# Designing a minibinder against a TetR regulatory protein

The target is the regulatory protein TetR from Acidobacteriota, or possibly one domain of it.

Target sequence: MAESACEAIDPRVKRTRDLLQQALGKLLESTEFEKISVQDITDEATVNRATFYAHYPDKFALFECMVASKFNQLLEDRGVTFNGTCASALHHIALGVCDYLAQMPGVECERQRQMEPHLESAVITVVRHMILDGVRQHPPPSGDSPEVIASIISWAIFGAAKEWVRTPDRVASEEIAATVVRLIGPILGT

The site is mostly helical, comprising target E34, K35, V38, Q39, R49, A50, Y53, A54 and Q114, with S37 and P57 in loops. A 63-residue minibinder meets it with helices 2 and 3.

Starting binder: MNPYDVFNEMFEAAENGEDPAAAFDKMSDKLDELEEEVEEEDLVEYFEISDLLLGEFYRYFLQ

Predicted complex (target, then binder):
């Protein structure tokens, strides 16, 4: 099917997906992700189980879409956009990743092992697409592939934020974001 | 009886002409009944298996 699992054009599809995402978000406040069944989610959302599978292949796909939606909203609320050249925008993206990871329940705990690769995938995908769109509009003079640039930058930002969030007595997120941008900015010729 | 036996039973029923939506609902109900007999230490694995099997059934017959 051409429509992505995370994006919906039909208002009824969007409403149902929003209900499922809200249900999972609520359950995560009190229950470890690995212990949440599809039945738990559909009960919370007040939809039948078949409806879940009409929208998502599994709870991991639902989780990835929920994370992407919440992270995009965080960036949108902060007015973050990327035009391919602005170091300030990169800083705000890096800061947004740090802040989002810091507020995620159990991100510092290995008991959420099922959740971690899906959280990683969702956040990196949002960042990569944002960087890619900006780089395509203003390609660096090096001629390097926009796809490779976006991949390198998104992984670097996420990796630094992941390590930072797990560091005891960590520096302020503004400090690590500034460090990351200083180190990766040259990739864009800034 | 285990979740794979339930899956195979309902899969065969749907292939032999039972309404796939009805078979899905029966499978869901049977898996909920089996859950009551699962030891607490096994519930995480049970949910992983039952969710996977329901998803596979849905994709094959209902998607």
């Amino acid at each position: 099917m051409a429509e992505s699992a995370c994006e919906a054009i039909d208002p009824r599809v969007k409403r149902t997906r929003d209900l499922l995402q809200q249900a999972l978000g609520k359950l995560l406040e009190s229950t470890e992700f690995e212990k949440i069944s599809v039945q738990d989610i559909t009960d919370e959302a007040t939809v039948n189980r078949a409806t879940f599978y009409a929208h998502y292949p599994d709870k991991f796909a639902l989780f990835e879409c929920m994370v992407a939606s919440k992270f995009n909203q965080l960036l949108e609320d902060r007015g973050v956009t990327f035009n391919g050249t602005c170091a300030s925008a990169l800083h705000h993206i890096a800061l947004g990743v740090c802040d989002y990871l810091a507020q995620m329940p159990g991100v510092e705990c290995e008991r959420q092992r099922q959740m971690e690769p899906h959280l990683e995938s969702a956040v990196i995908t949002v960042v990569r697409h944002m960087i890619l769109d900006g780089v395509r509009q203003h390609p660096p003079p090096s001629g390097d592939s926009p796809e490779v640039i976006a991949s390198i930058i998104s992984w670097a930002i996420f990796g630094a934020a992941k390590e930072w969030v797990r560091t005891p007595d960590r520096v302020a997120s503004e400090e690590i974001a500034a460090t990351v941008v200083r180190l990766i900015g040259p990739i864009l010729g800034t | 009886m285990n979740p794979y036996d339930v899956f195979n039973e309902m899969f065969e029923a749907a292939e032999n002409g039972e309404d796939p939506a009805a078979a899905f609902d029966k499978m869901s109900d049977k898996l909920d009944e089996l859950e009551e007999e699962v030891e607490e230490e096994d519930l995480v694995e049970y949910f992983e298996i039952s969710d996977l099997l329901l998803g596979e059934f849905y994709r094959y017959f209902l998607q």

All structures and binding changes here come from computational prediction, with no laboratory measurement. Each variant is compared with the parent sequence, the best design up to that point. Swaps always refer to the binder.

## Helix 3 and neighbouring helix 2

What does E48→L/Y58→N do in helix 3? Computed binding goes down sharply, and the model cannot place the binder reliably. In the parent, E48 hydrogen-bonds to target Q114, while Y58 rests against target A50, Y53 and A54. Leucine cannot make that bond and asparagine lacks the broad ring, so either loss could be responsible.

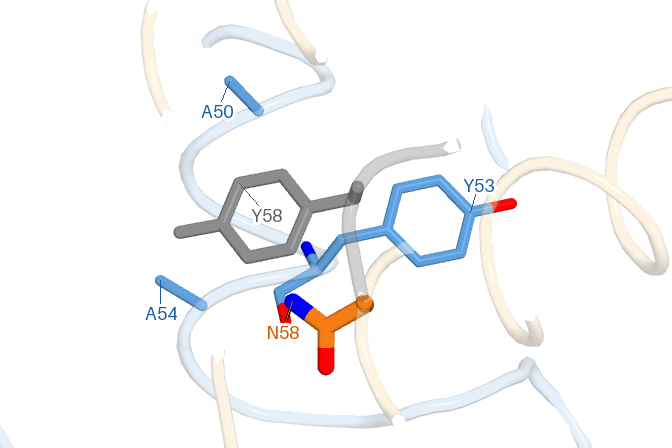
Y58→N beside target A50, Y53 and A54, with the old side chain gray, the new one orange and target residues blue. The close-ups each come from a single predicted structure, whose polar contacts are dashed; the discussion ignores those that don't recur across predictions.

How does S50→A, also in helix 3, fare? It is predicted to boost binding and joins the parent sequence. Neither side chain keeps a contact with the target. Alanine favors helices more than serine does, so it may steady the helix carrying much of the interface.

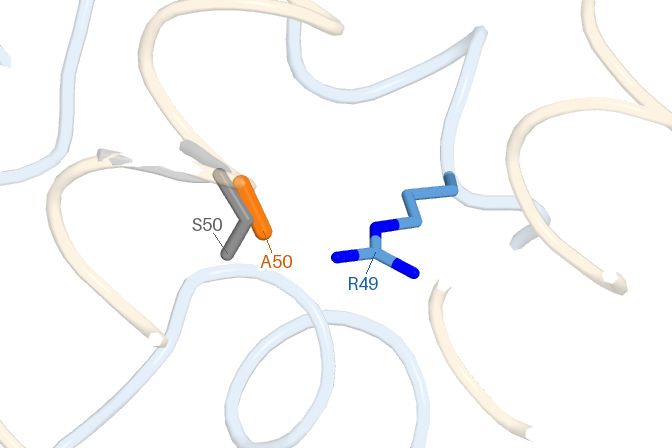
S50→A near target R49.

What about E35→N/V44→W, in helices 2 and 3 respectively? Computed binding goes down. Binder position 35 has no lasting contact either way, and tryptophan lies against target K35 just as valine does. The extra bulk finds no new partner, but the contacts do not reveal which swap costs binding.

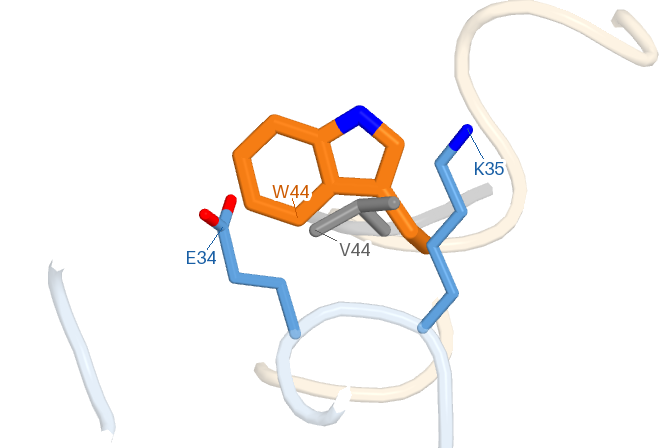
V44→W beside target E34 and K35.

Does M27→L in helix 2 make a difference? The swap is predicted to diminish binding. Neither residue engages the target consistently, so any explanation is indirect: branched leucine might fit the binder's own interior less well than flexible methionine.

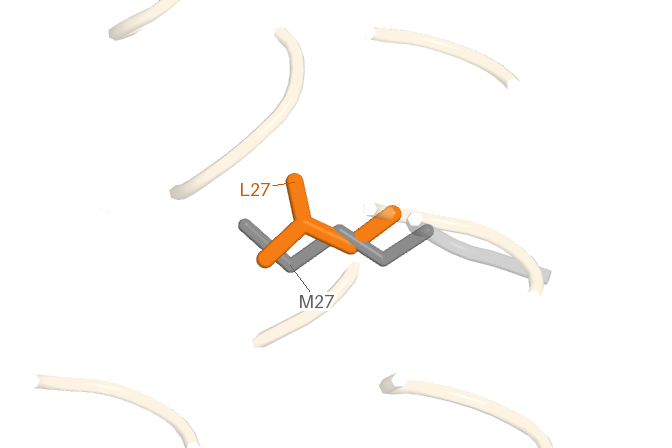
M27→L, with no target residue near enough to draw.

What follows from D51→K/L54→N in helix 3? Computed binding falls steeply, leaving no dependable binding geometry. The parent's D51 nestles against target V38 and hydrogen-bonds to its backbone, while its own backbone bonds to target Y53. L54 leans on target R49 and Y53. Reversing a charge and making a hydrophobic neighbour polar could each disrupt this patch.

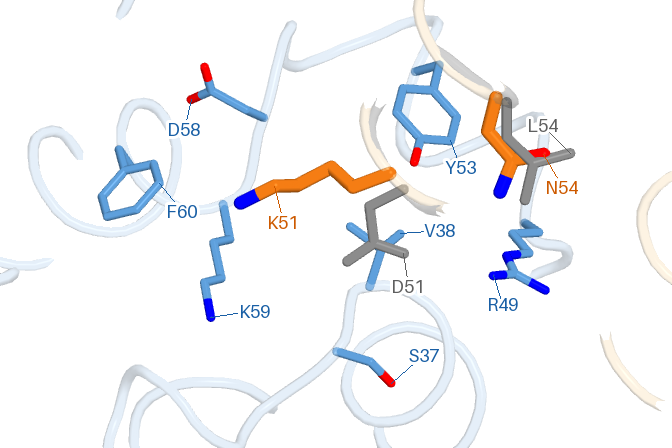
D51→K/L54→N overlaid on the parent's pose, with target S37, V38, R49, Y53, D58, K59 and F60.

## Around target R49, Y53 and P57

What happens with S28→E in helix 2 and R59→Q in helix 3? The pair is predicted to boost binding, and both swaps carry forward. Serine's hydrogen bond to target R49 gives way to a glutamate that lies along the arginine and forms a salt bridge with it. Meanwhile, Q59 loses the bond R59 made to the backbone of target P57. The new charge pairing is a plausible source of the gain, though this variant cannot separate the swaps.

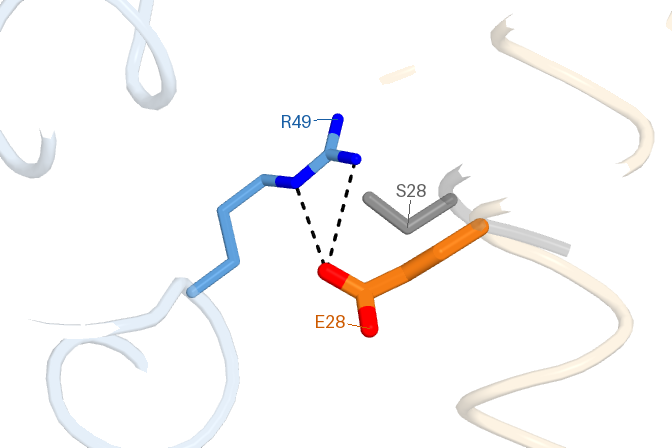
S28→E beside target R49.

How does the binder respond to E28→D/Y58→F? Computed binding goes down. Aspartate retains the salt bridge and packing with target R49, and phenylalanine still covers target A50, Y53 and A54. With the same partners in place, the contacts leave the decline unexplained; the shorter acid or the missing hydroxyl could matter.

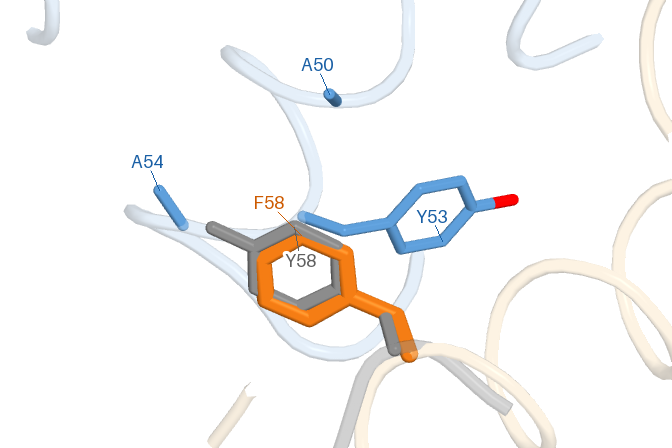
Y58→F against target A50, Y53 and A54.

What does G55→S bring to helix 3? It is predicted to diminish binding. Glycine only grazes target Y53 and P57, whereas serine presses on Y53 and hydrogen-bonds to the backbone of P57. Added contacts need not help: even a small side chain may crowd this close approach.

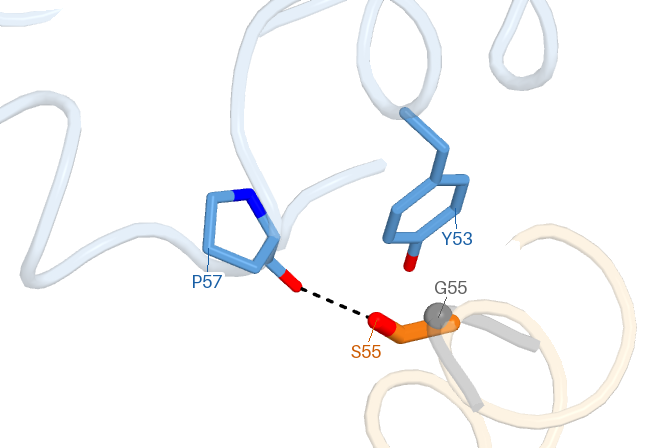
G55→S beside target Y53 and P57.

And F24→I/E28→D, both in helix 2? Computed binding drops heavily, and the binder's placement becomes uncertain. The parent's F24 sits against target A50 and Y53, a surface that branched isoleucine may cover poorly. Since D28 still allowed a defined complex when paired with F58, suspicion falls on losing the ring at 24.

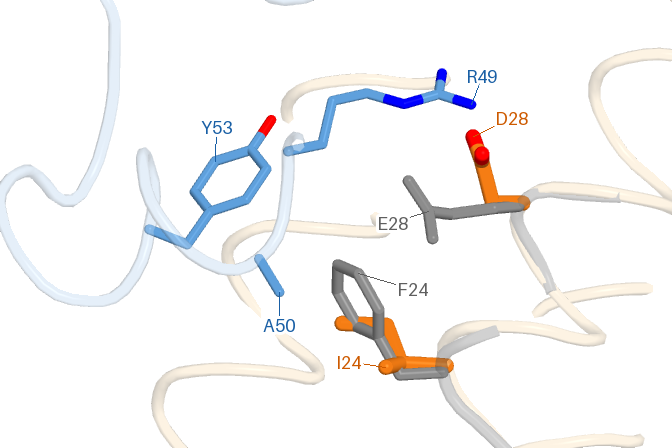
F24→I/E28→D overlaid on the parent's pose, with target R49, A50 and Y53.

What does F24→M do alone? It is predicted to diminish binding greatly, with no trustworthy arrangement of the complex. Methionine is hydrophobic too, so greasiness alone seems insufficient. The packing against target A50 and Y53 probably depends on phenylalanine's flat, rigid shape.

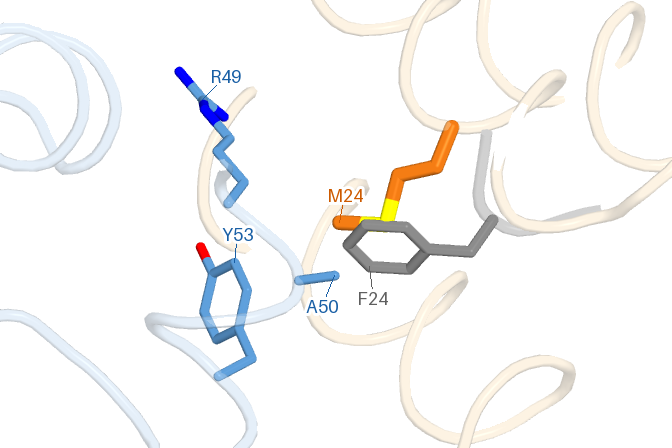
F24→M near target R49, A50 and Y53.

Where does E35→Y/G55→S lead? Computed binding goes far down, and the model settles on no convincing complex. In the parent, binder E35 just brushes target Q39, and G55 skims target Y53 and P57. Serine alone cost less, suggesting that tyrosine adds a penalty, perhaps through bulk or lost charge.

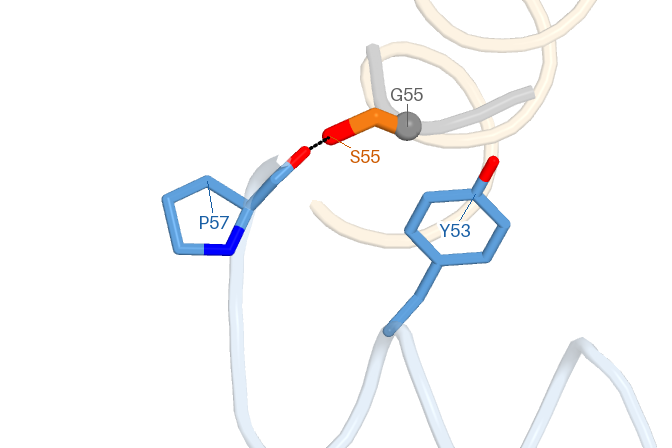
G55→S near target Y53 and P57.

## The N-terminus and the two-helix face

What comes of M1→Q at the N-terminus together with D42→N in helix 3? Computed binding goes up, and both swaps enter the parent sequence. Neither position holds a contact with the target before or after, so the interface offers no direct explanation, and neither swap can be credited individually.

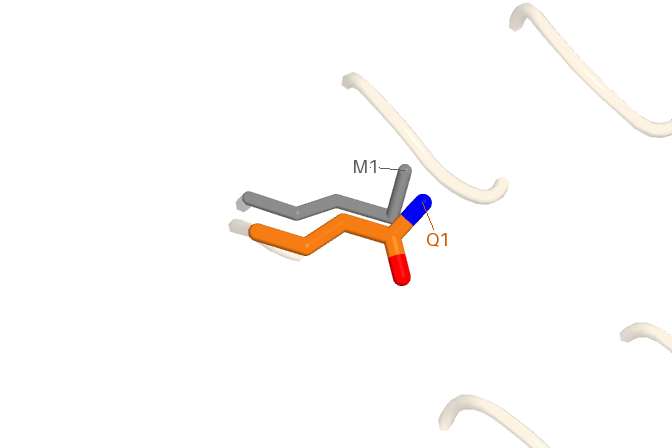
M1→Q, with no target residue close enough to show.

What if E28→S restores the original helix 2 residue? This is predicted to diminish binding. Serine hydrogen-bonds to target R49 through both side chain and backbone, and binder F24 now touches that arginine too, but the salt bridge from position 28 is gone. Made alone, this swap shows that the model prefers glutamate here, probably for its charge and reach.

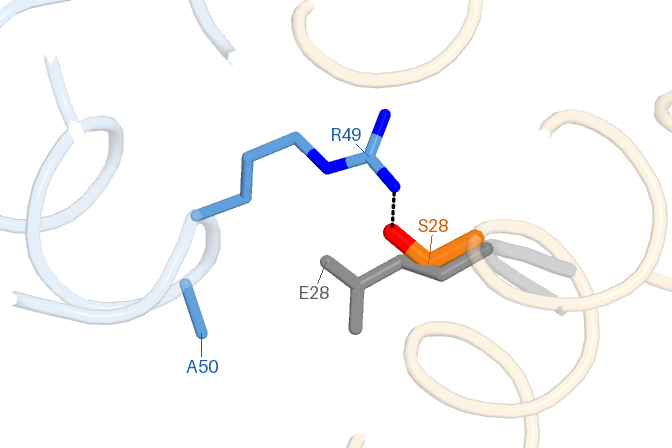
E28→S beside target R49 and A50.

How about D32→A in helix 2 with G55→W in helix 3? Computed binding goes down sharply, without a reliable docked structure. Alanine cannot keep D32's salt bridge to target R49, and tryptophan puts a large ring where glycine skirts target Y53 and P57. Crowding would fit the serine results, but the lost charge may contribute as well.

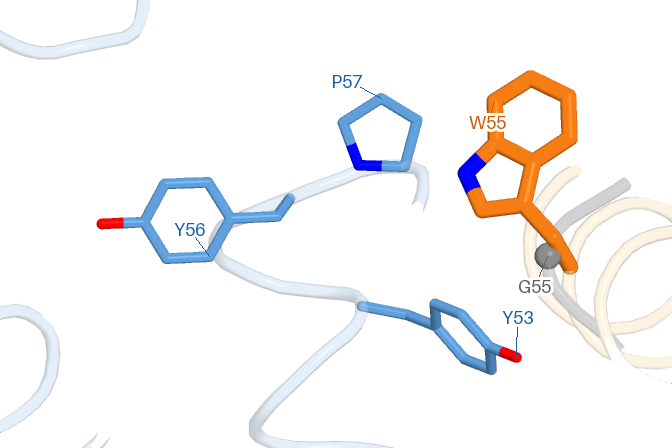
G55→W near target Y53, Y56 and P57.

What is the effect of F24→M/Y58→Q, spanning both helices? The pair is predicted to diminish binding severely, and the binder has no well-defined position. Both rings that cover target A50 and Y53 are removed. F24→M was already very costly alone, so this says little about glutamine at 58.

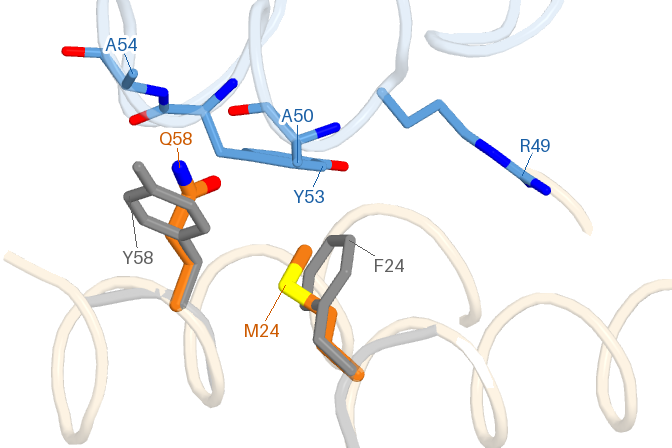
F24→M/Y58→Q overlaid on the parent's pose, with target R49, A50, Y53 and A54.

How does D51→H/Y58→H in helix 3 turn out? Computed binding plunges, and no credible pose emerges. Histidine may fit poorly where D51 meets the backbone of target V38, and it offers target A50, Y53 and A54 a smaller, more polar ring than tyrosine. Their separate effects remain unknown.

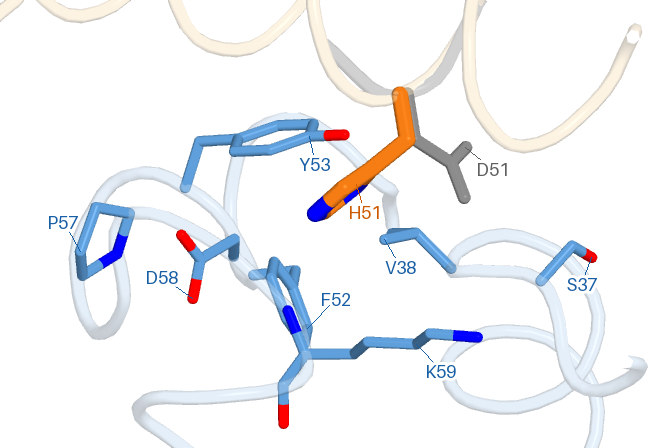
D51→H overlaid on the parent's pose, with target S37, V38, F52, Y53, P57, D58 and K59.

## What this target wants from a binder

The best design carries M1→Q/S28→E/D42→N/S50→A/R59→Q. Its predicted binding is far better than the starting binder's, and its interface is modelled with confidence.

Final binder: QNPYDVFNEMFEAAENGEDPAAAFDKMEDKLDELEEEVEEENLVEYFEIADLLLGEFYQYFLQ

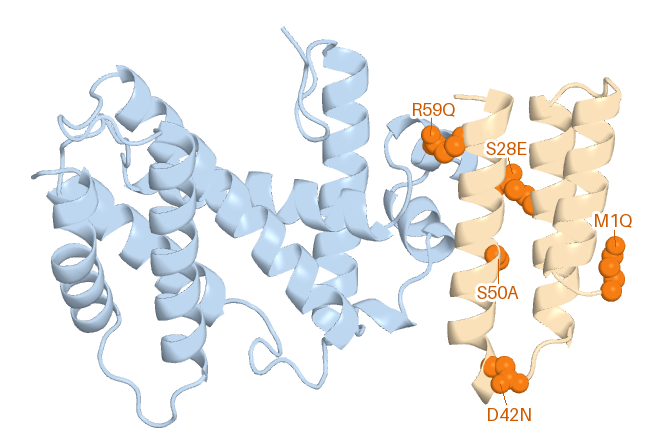
The final complex, with the target pale blue, the binder pale orange and side chains that differ from the start as orange spheres.

The predictions favor aromatic rings over target A50 and Y53: phenylalanine at binder position 24 and tyrosine at 58, with hydrophobic L54 alongside. They favor acidic partners for target R49, namely E28 and D32. Binder D51 bonds to the backbone of target V38 and E48 to target Q114, while V44 and F47 rest on target K35 and S37. Evidence is clearest for F24 and E28; the other contacting residues were changed only in pairs or, for F47, never.

Away from the main contacts, the predictions favor keeping G55, A50 and M27. They argue against adding a side chain at 55, replacing the ring at 24 with a nonaromatic hydrophobe, or giving up the salt bridge at 28 for hydrogen bonds.